# Mutations in a nanobody modelled against a stress-response barrel protein

The target is a stress-response A/B barrel domain-containing protein from Microbacteriaceae.

Target sequence: MAVRHIVSWKMNGETAEVRAHQATEIAEALRALPATVPGILALDVHLNELNAEANWDLVLVSDHADQAALDVYATHPDHLEVVALVKERSAGRAGVDFEV

Starting nanobody, numbered sequentially along the chain: QVQLQESGGGLVQAGGSLRLSCAASGTSVSINAVGWYRQAPGKEREFVATIYRNGGTDYADSVKGRFTISRDNAKNTVYLQMNSLKPEDTAVYYCAVITLEGGFLGEPDIYWGQGTQVTVSS

Backbone model:
Amino acid sequence: MAVRHIVSWKMNGETAEVRAHQATEIAEALRALPATVPGILALDVHLNELNAEANWDLVLVSDHADQAALDVYATHPDHLEVVALVKERSAGRAGVDFEV
Amino acid sequence: QVQLQESGGGLVQAGGSLRLSCAASGTSVSINAVGWYRQAPGKEREFVATIYRNGGTDYADSVKGRFTISRDNAKNTVYLQMNSLKPEDTAVYYCAVITLEGGFLGEPDIYWGQGTQVTVSS
Repeated sequence: MAVRHIVSWKMNGETAEVRAHQATEIAEALRALPATVPGILALDVHLNELNAEANWDLVLVSDHADQAALDVYATHPDHLEVVALVKERSAGRAGVDFEV
Repeated sequence: QVQLQESGGGLVQAGGSLRLSCAASGTSVSINAVGWYRQAPGKEREFVATIYRNGGTDYADSVKGRFTISRDNAKNTVYLQMNSLKPEDTAVYYCAVITLEGGFLGEPDIYWGQGTQVTVSS
């Protein structure tokens, strides 16, 4: 059973312009991961485009072969560099993982 | 709270072997990913090896076939067996625990040991 990993983030920038830039930086870093991180079946990142006052700033949707593949992704050195970028820029995270 | 103590470093001639140990407290090596990284003078810290919760392993290309990471859950300890050592392996070796639960804002956290020096002479 594949695992779908969904994470949404809220950026910590003081203006909408800064938050959009932060989200773009993280999205670019996430989109680069399939080239170097093994076991990612699919990875899509979407920036929030509507209802900015109510909504968070970006979402990751990724598919992995199983929980072990998700563990490899979560702890891969390249992913951990993205985590460092996120920790500097994030005001919130919400994650949901489920089998597909 | 998480504490990592490395041991087993030292001076060894090229072609020799060393076994590094990383004893963990404050967390379990069985529920986390545990890895070894190294940093040579003037270089950035680089990945060496990881052992995952399920016992799977990954290695940097430069050490494949020479280094073996292993885990003893009863002793809460991770090992790095380093064989066929080369002068290029000279570095400070760091144990790292990467938590998969309860990190800052739900992201993984990394806990580092203080490092153990490995010096390979020709």

Every structure and binding effect described here is predicted by computation, not measured.

## 1. Positions 52, 98 and 100

The first design mutates the starting nanobody at tyrosine 52 to leucine, isoleucine 98 to threonine and leucine 100 to serine. These residues lie against the target's helices: Tyr52 of CDR2 on Val72, Ile98 of CDR3 on Thr75 and Leu80, and Leu100 on Asp71 and Thr75.

The modelled interface deteriorates sharply, and the parent is kept. No reliable binding arrangement emerges. The combined loss of hydrophobic surface is a plausible cause, though no single mutation can be blamed.

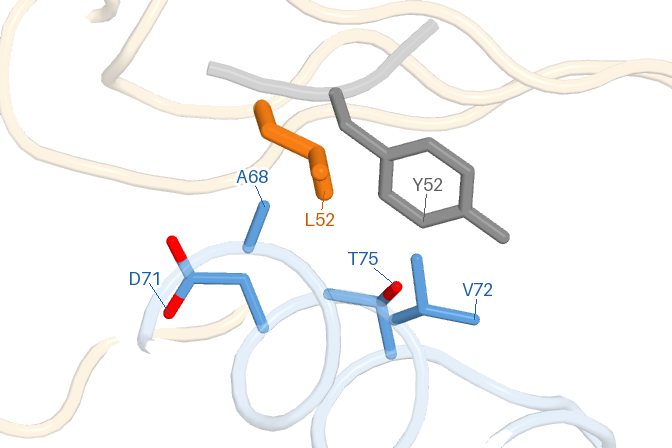
Tyrosine 52 to leucine near target Asp71, Val72 and Thr75, with the old side chain gray, the new one orange and target residues blue. Each close-up shows one of several predicted models, with close polar atoms joined by dashes; the discussion ignores those that don't recur across predictions.

## 2. Position 98

Isoleucine 98, which rests on target Thr75 and Leu80, is now mutated alone, to arginine.

The result is a large predicted loss, and the mutation is discarded. The model cannot place the binder with confidence, probably because a long, charged side chain suits this largely nonpolar patch poorly.

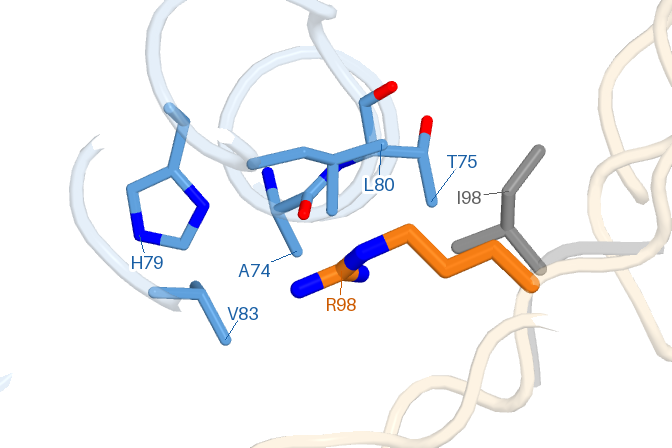
Isoleucine 98 to arginine, laid onto the parent's pose near target Thr75 and Leu80.

## 3. Position 53

In CDR2, arginine 53 forms a salt bridge with target Asp71. This design mutates it to tyrosine.

Predicted binding is essentially unchanged, so the parent stays. Tyr53 leans against Asp71, and the binder adds contacts with target Ala74, His76 and Leu80 while losing those with Lys87 and Ser90 and a backbone hydrogen bond to Arg93. Aromatic packing can apparently stand in for the charge pair.

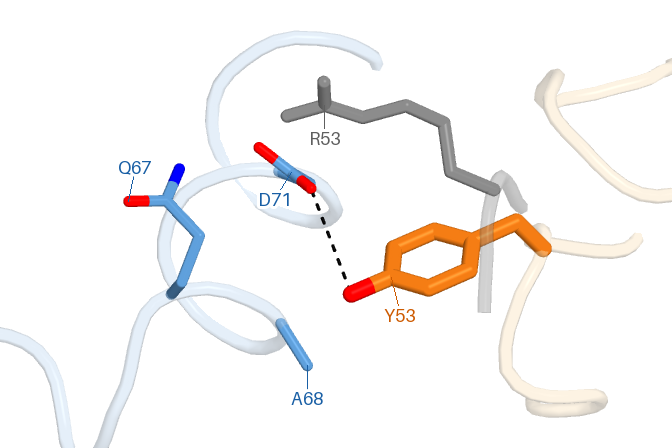
Arginine 53 to tyrosine beside target Gln67, Ala68 and Asp71.

## 4. Position 106

The next mutation is glycine 106 to leucine, in CDR3. The glycine's backbone donates or accepts a hydrogen bond at Arg93, on a target strand.

The modelled interface improves greatly, and this design becomes the parent. Leu106 lies across target Val7, Arg93 and Gly95, while binder Tyr52 and Pro108 pick up target His76 and Leu80. Covering the strand surface with a hydrophobic side chain seems, in this background, to outweigh the loss of several CDR3 contacts, including the hydrogen bond from Glu107 to target Trp9.

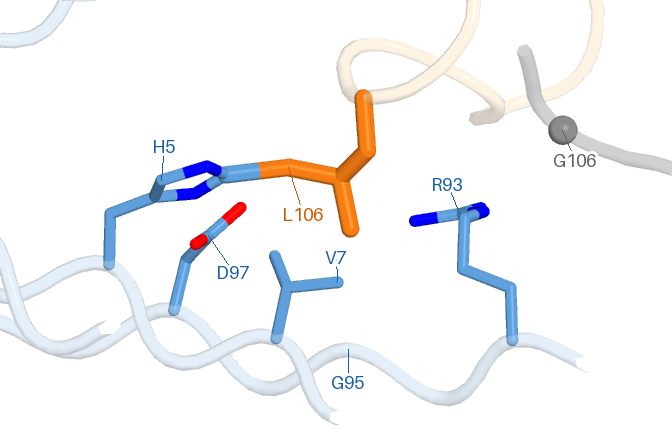
Glycine 106 to leucine near target Val7, Arg93 and Gly95, with the old binder laid onto the new pose.

## 5. Position 104

Phenylalanine 104 of CDR3, which only grazes target Arg93 in the new parent, is mutated to glutamate.

By the model, the design is about as likely to bind as before, and it is not adopted. Glu104 finds no lasting partner, although neighbouring Leu105 reaches target Leu70 and Ala74. The position appears too peripheral here for either ring or charge to matter much.

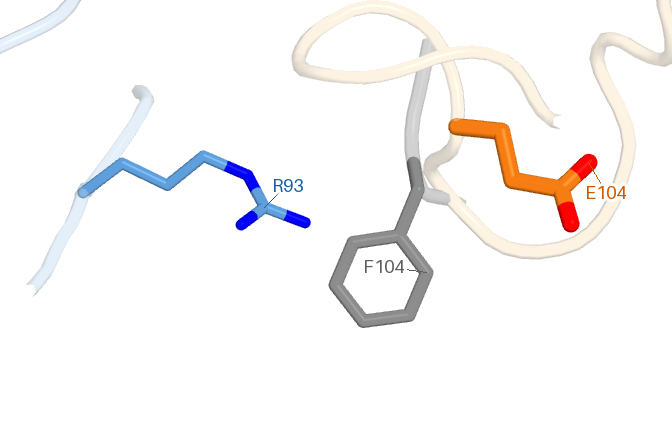
Phenylalanine 104 to glutamate, shown with target Arg93.

## 6. Position 54

This design mutates asparagine 54 to methionine, at a CDR2 position in marginal contact with target Val72.

A large predicted loss follows, leaving the parent in place. Met54 meets target Ala68, but the binder shifts, parting Tyr52 from target His76 and Pro108 from Leu80. Despite new hydrogen bonds to target Trp9 and Lys87, the longer side chain may be pushing the binder out of a better position.

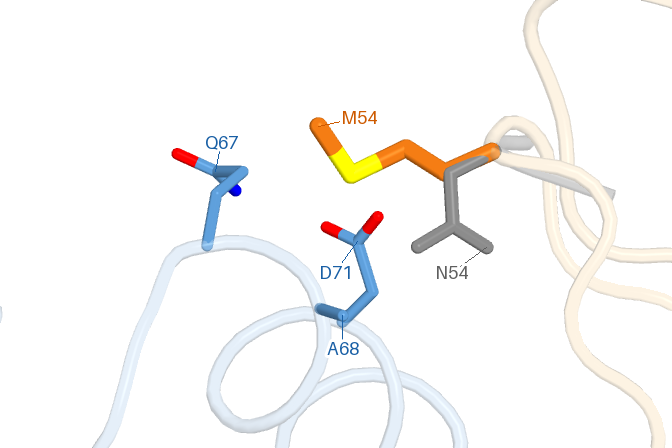
Asparagine 54 to methionine near target Gln67, Ala68 and Asp71, with the old binder laid onto the new pose.

## 7. Position 53

Arginine 53, still paired with target Asp71, is mutated to serine.

The modelled interface deteriorates, and arginine is retained. Ser53 makes no persistent contact, and a new one between binder Leu105 and target Leu70 does not compensate. Taken with the tyrosine in design 3, this suggests that the position needs enough length to reach Asp71, though not necessarily a charge.

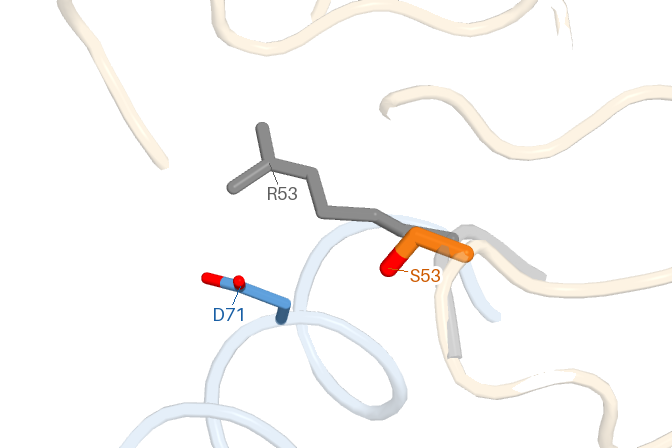
Arginine 53 to serine, shown with target Asp71.

## 8. Position 58

Aspartate 58 of CDR2 just brushes His76, in a target loop. The mutation here is to glutamine.

The design is less likely to bind, by the model, and is set aside. Yet Gln58 both rests against His76 and hydrogen-bonds to it. The contacts do not explain the loss, a reminder that an extra hydrogen bond need not improve a design.

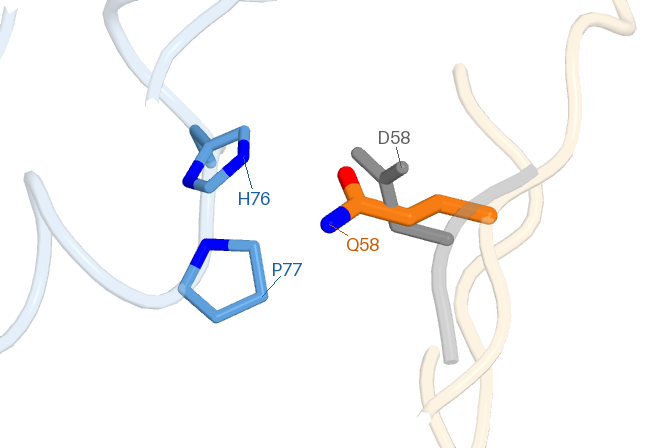
Aspartate 58 to glutamine beside target His76 and Pro77.

## 9. Position 108

In CDR3, proline 108 sits against the target's helical Leu80 and Val83. It is mutated to leucine.

The model predicts a large loss, so the parent stands. Leu108 gives up both partners, touching target Ala74 instead and making a backbone hydrogen bond to Lys87. Leucine may be too long to sit where the compact ring does.

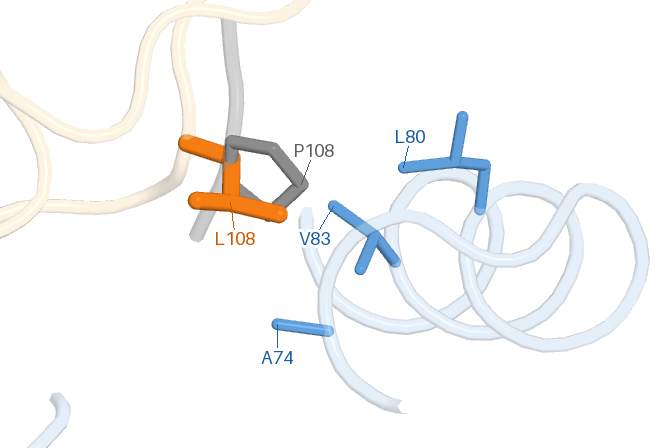
Leucine replacing proline 108, among target Ala74, Leu80 and Val83.

## 10. Positions 28, 101 and 108

This design combines serine 28 to threonine, glutamate 101 to aspartate and proline 108 to valine. Ser28 in CDR1 and Glu101 in CDR3 have no stable partner, whereas Pro108 contacts target Leu80 and Val83.

There is a predicted gain, and all three mutations pass into the new parent. Val108 keeps target Val83 and adds Ala74, while Thr28 and Asp101 remain unengaged. Nearby, Leu105 reaches target Ala91, and Leu106 now lies against Val86 and Lys87. A good fit of the compact valine is a reasonable inference, but this design does not isolate its contribution.

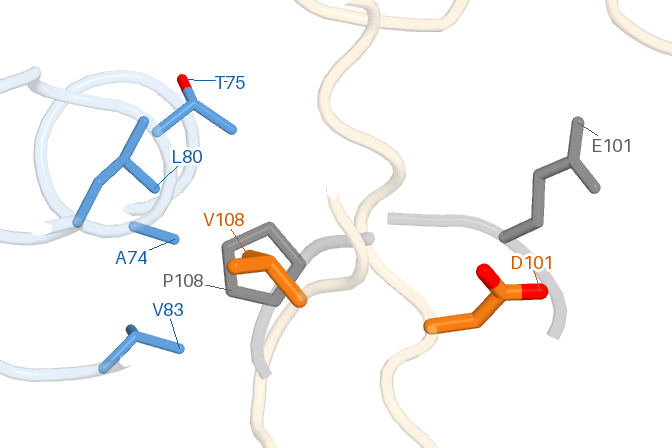
Proline 108 to valine and glutamate 101 to aspartate, with target Ala74, Thr75, Leu80 and Val83.

## 11. Position 33

Alanine 33 of CDR1 presses its methyl group against target Thr75. This design mutates it to aspartate.

Predicted binding falls steeply, and alanine stays. The model finds no dependable docking arrangement. A carboxylate here would probably be partly buried, and could also be repelled by target Asp71.

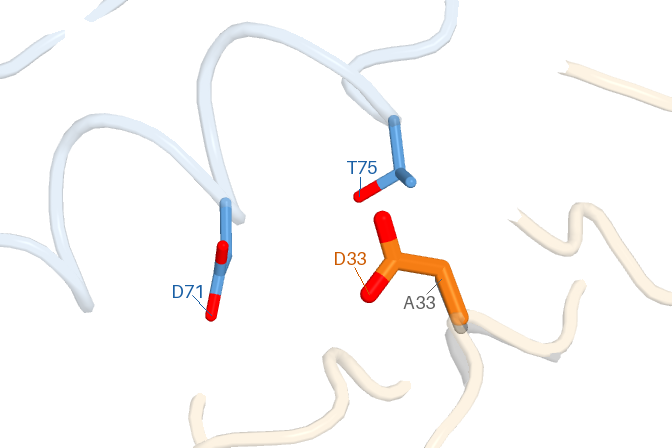
Alanine 33 to aspartate, laid onto the parent's pose near target Asp71 and Thr75.

## 12. Positions 52, 53 and 98

The mutations are tyrosine 52 to isoleucine, arginine 53 to isoleucine and isoleucine 98 to leucine. In the parent, Tyr52 covers target Val72 and His76, Arg53 pairs with Asp71, and Ile98 touches Thr75 and Leu80.

This design is far less likely to bind, by the model, and is dropped. Its placement on the target is uncertain. Every replacement is hydrophobic, so shape and reach presumably matter as well, although the individual effects cannot be separated.

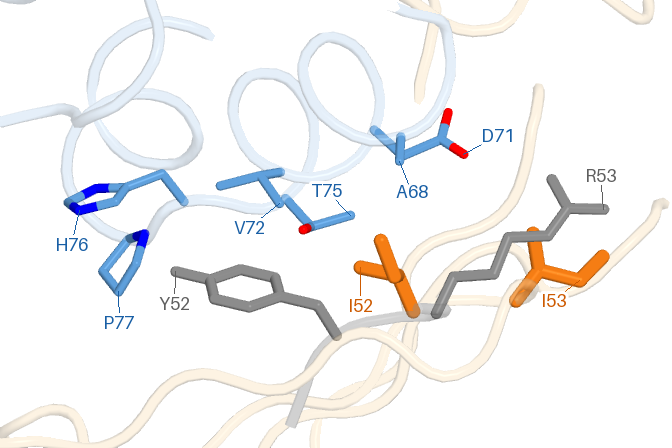
Tyrosine 52 and arginine 53, each mutated to isoleucine, near target Asp71, Val72 and His76.

## 13. Positions 98, 100 and 106

Within CDR3, isoleucine 98 is mutated to valine, leucine 100 to lysine and leucine 106 to tyrosine. Their respective target partners are Thr75 and Leu80, Asp71 and Thr75, and Val86 and Lys87.

The modelled interface deteriorates markedly, and none is kept. Val98 holds its partners. Lys100 forms a salt bridge with target Asp71 and trades Thr75 for Ala74, Tyr106 retains only Lys87, and binder Thr50 reaches target Pro77. Thinner hydrophobic cover on Thr75 may contribute, but any of the mutations could be responsible.

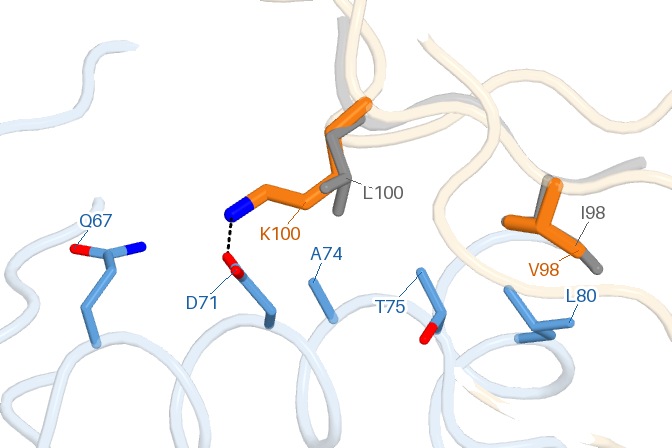
Leucine 100 to lysine and isoleucine 98 to valine, with target Asp71, Ala74, Thr75 and Leu80.

## 14. Position 108

Valine 108, in contact with target Ala74 and Val83, is mutated to alanine.

The predicted loss is large, and valine is retained. Ala108 only skims target Lys87, and the binder shifts, pulling Leu105 off target Ala91 and Leu106 off Val86 and Lys87. With leucine also disfavored in design 9, an intermediate size seems to support the loop best.

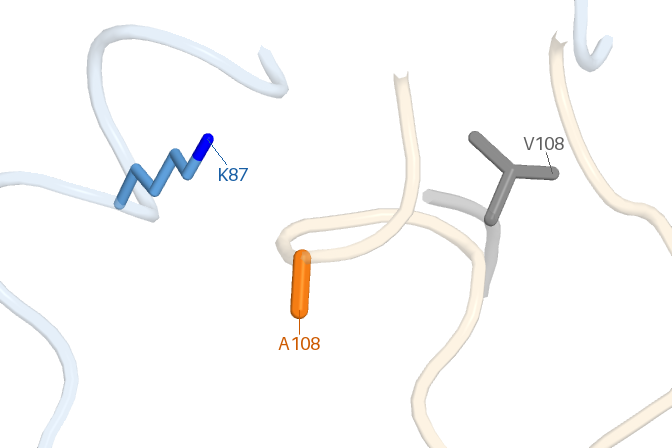
Valine 108 to alanine near target Lys87, with the old binder laid onto the new pose.

## 15. Position 100

Leucine 100 rests on target Asp71 and Thr75, and is mutated to its isomer, isoleucine.

The modelled interface holds steady, and the parent is unchanged. Ile100 touches the same residues, suggesting that either branching pattern serves when size and hydrophobicity are preserved.

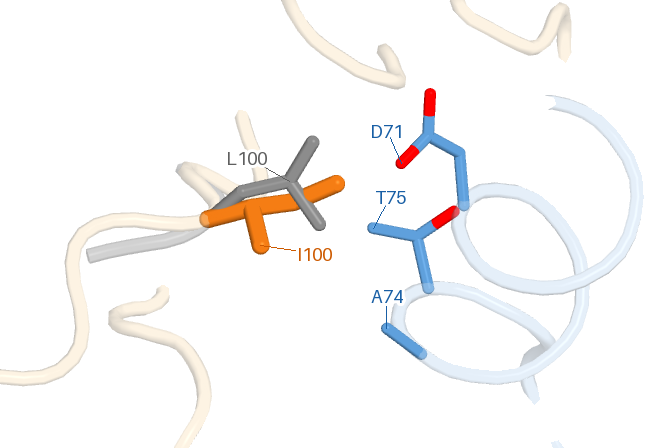
Leucine 100 to isoleucine beside target Asp71, Ala74 and Thr75.

## 16. Position 106

This design reverts leucine 106 to glycine, removing the side chain that now contacts target Val86 and Lys87.

No clear predicted gain or loss results, so leucine remains. The backbones of Gly106 and Leu105 hydrogen-bond to target Arg93, and Asp109 forms a salt bridge with Lys87, perhaps offsetting lost contacts with target Ala74 and Ala91. Leucine's large advantage in design 4 thus appears to depend on the surrounding sequence.

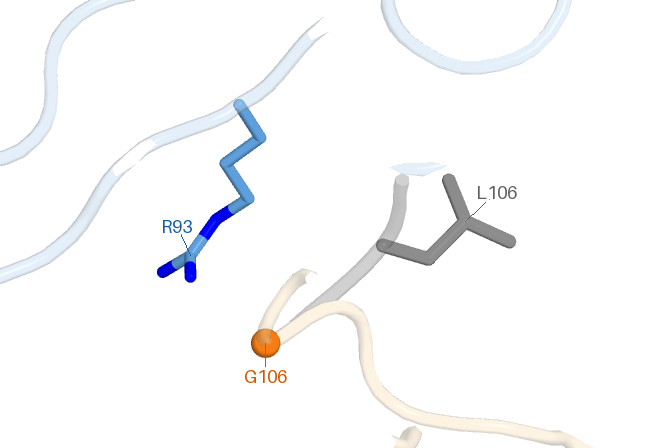
Leucine 106 to glycine near target Arg93, with the old binder laid onto the new pose.

## 17. Positions 98, 100 and 107

Here isoleucine 98 is mutated to phenylalanine, leucine 100 to asparagine and glutamate 107 to aspartate. Ile98 and Leu100 cover target Thr75, along with Leu80 and Asp71 respectively. Glu107 touches target Ala74, hydrogen-bonds to His79 and forms a salt bridge with Arg93.

By the model, binding becomes much less likely, and the parent is kept. Phe98 keeps its partners and Asp107 its polar bonds, but Asn100 disengages. CDR2 gains contacts with target Gln67 and Asp71, while binder Ala33, Phe47 and Tyr52 lose target Thr75, Pro77 and His76. Disturbed packing around Thr75 is a likely cause, though it cannot be assigned to one mutation.

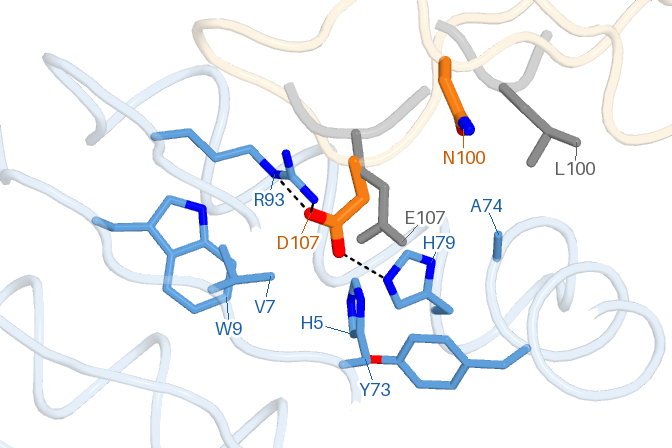
Glutamate 107 to aspartate and leucine 100 to asparagine, with target Trp9, Ala74, His79 and Arg93.

## 18. Position 106

Leucine 106, lying against target Val86 and Lys87, is mutated to aspartate.

The modelled interface improves, and the mutation is adopted. Asp106 touches target Val7 and forms a salt bridge with Arg93. Binder Phe104 settles against Arg93 and Leu105 against Leu70 and Ala74, while Leu105 leaves target Ala91, Glu107 leaves Ala74 and Val108 leaves Val83. The charge pair probably anchors the loop to the strands better than leucine or glycine does in this background.

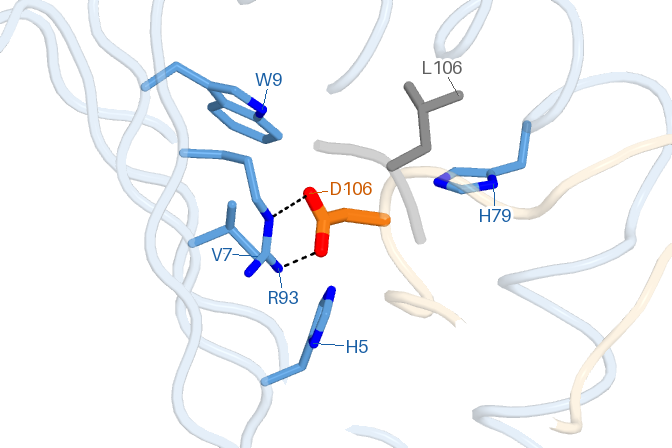
Leucine 106 to aspartate near target Val7, Trp9 and Arg93, with the old binder laid onto the new pose.

## What the predictions favor

Design 18 is the best overall, with a confidently modelled interface and a large predicted gain over the start. It carries serine 28 to threonine, glutamate 101 to aspartate, glycine 106 to aspartate and proline 108 to valine.

Final nanobody: QVQLQESGGGLVQAGGSLRLSCAASGTTVSINAVGWYRQAPGKEREFVATIYRNGGTDYADSVKGRFTISRDNAKNTVYLQMNSLKPEDTAVYYCAVITLDGGFLDEVDIYWGQGTQVTVSS

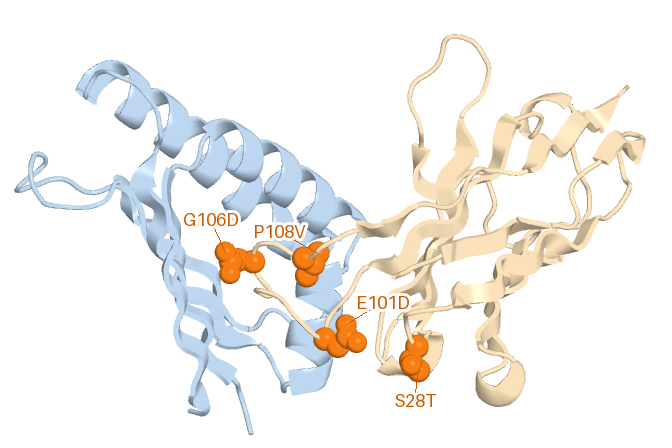
The final complex, with the target pale blue, the binder pale orange and side chains that differ from the start as orange spheres.

The predictions favor close, mostly nonpolar cover of the target's helices. Binder Ala33, Ile98 and Leu100 surround target Thr75, and Ile98 and Ile110 cover Leu80. Binder Tyr52 lies on target Val72 and His76, with framework Phe47 on Pro77. Position 100 accepts leucine or isoleucine, and position 53 favors a side chain that reaches target Asp71, such as arginine or tyrosine.

Further along CDR3, the model prefers a compact, medium-sized residue at 108, with valine joining Leu105 at target Ala74. At the strands it favors aspartate at 106, paired with target Arg93, while position 104 tolerates phenylalanine or glutamate in the background tested.

The predictions argue against aspartate at binder position 33, arginine at 98, serine at 53, methionine at 54, glutamine at 58, and leucine or alanine at 108. Every design that alters Ile98 or makes position 100 polar is a large predicted loss, although most carry other mutations too. New polar bonds are no guarantee of a predicted gain, and the favored designs all preserve the packing around target Thr75.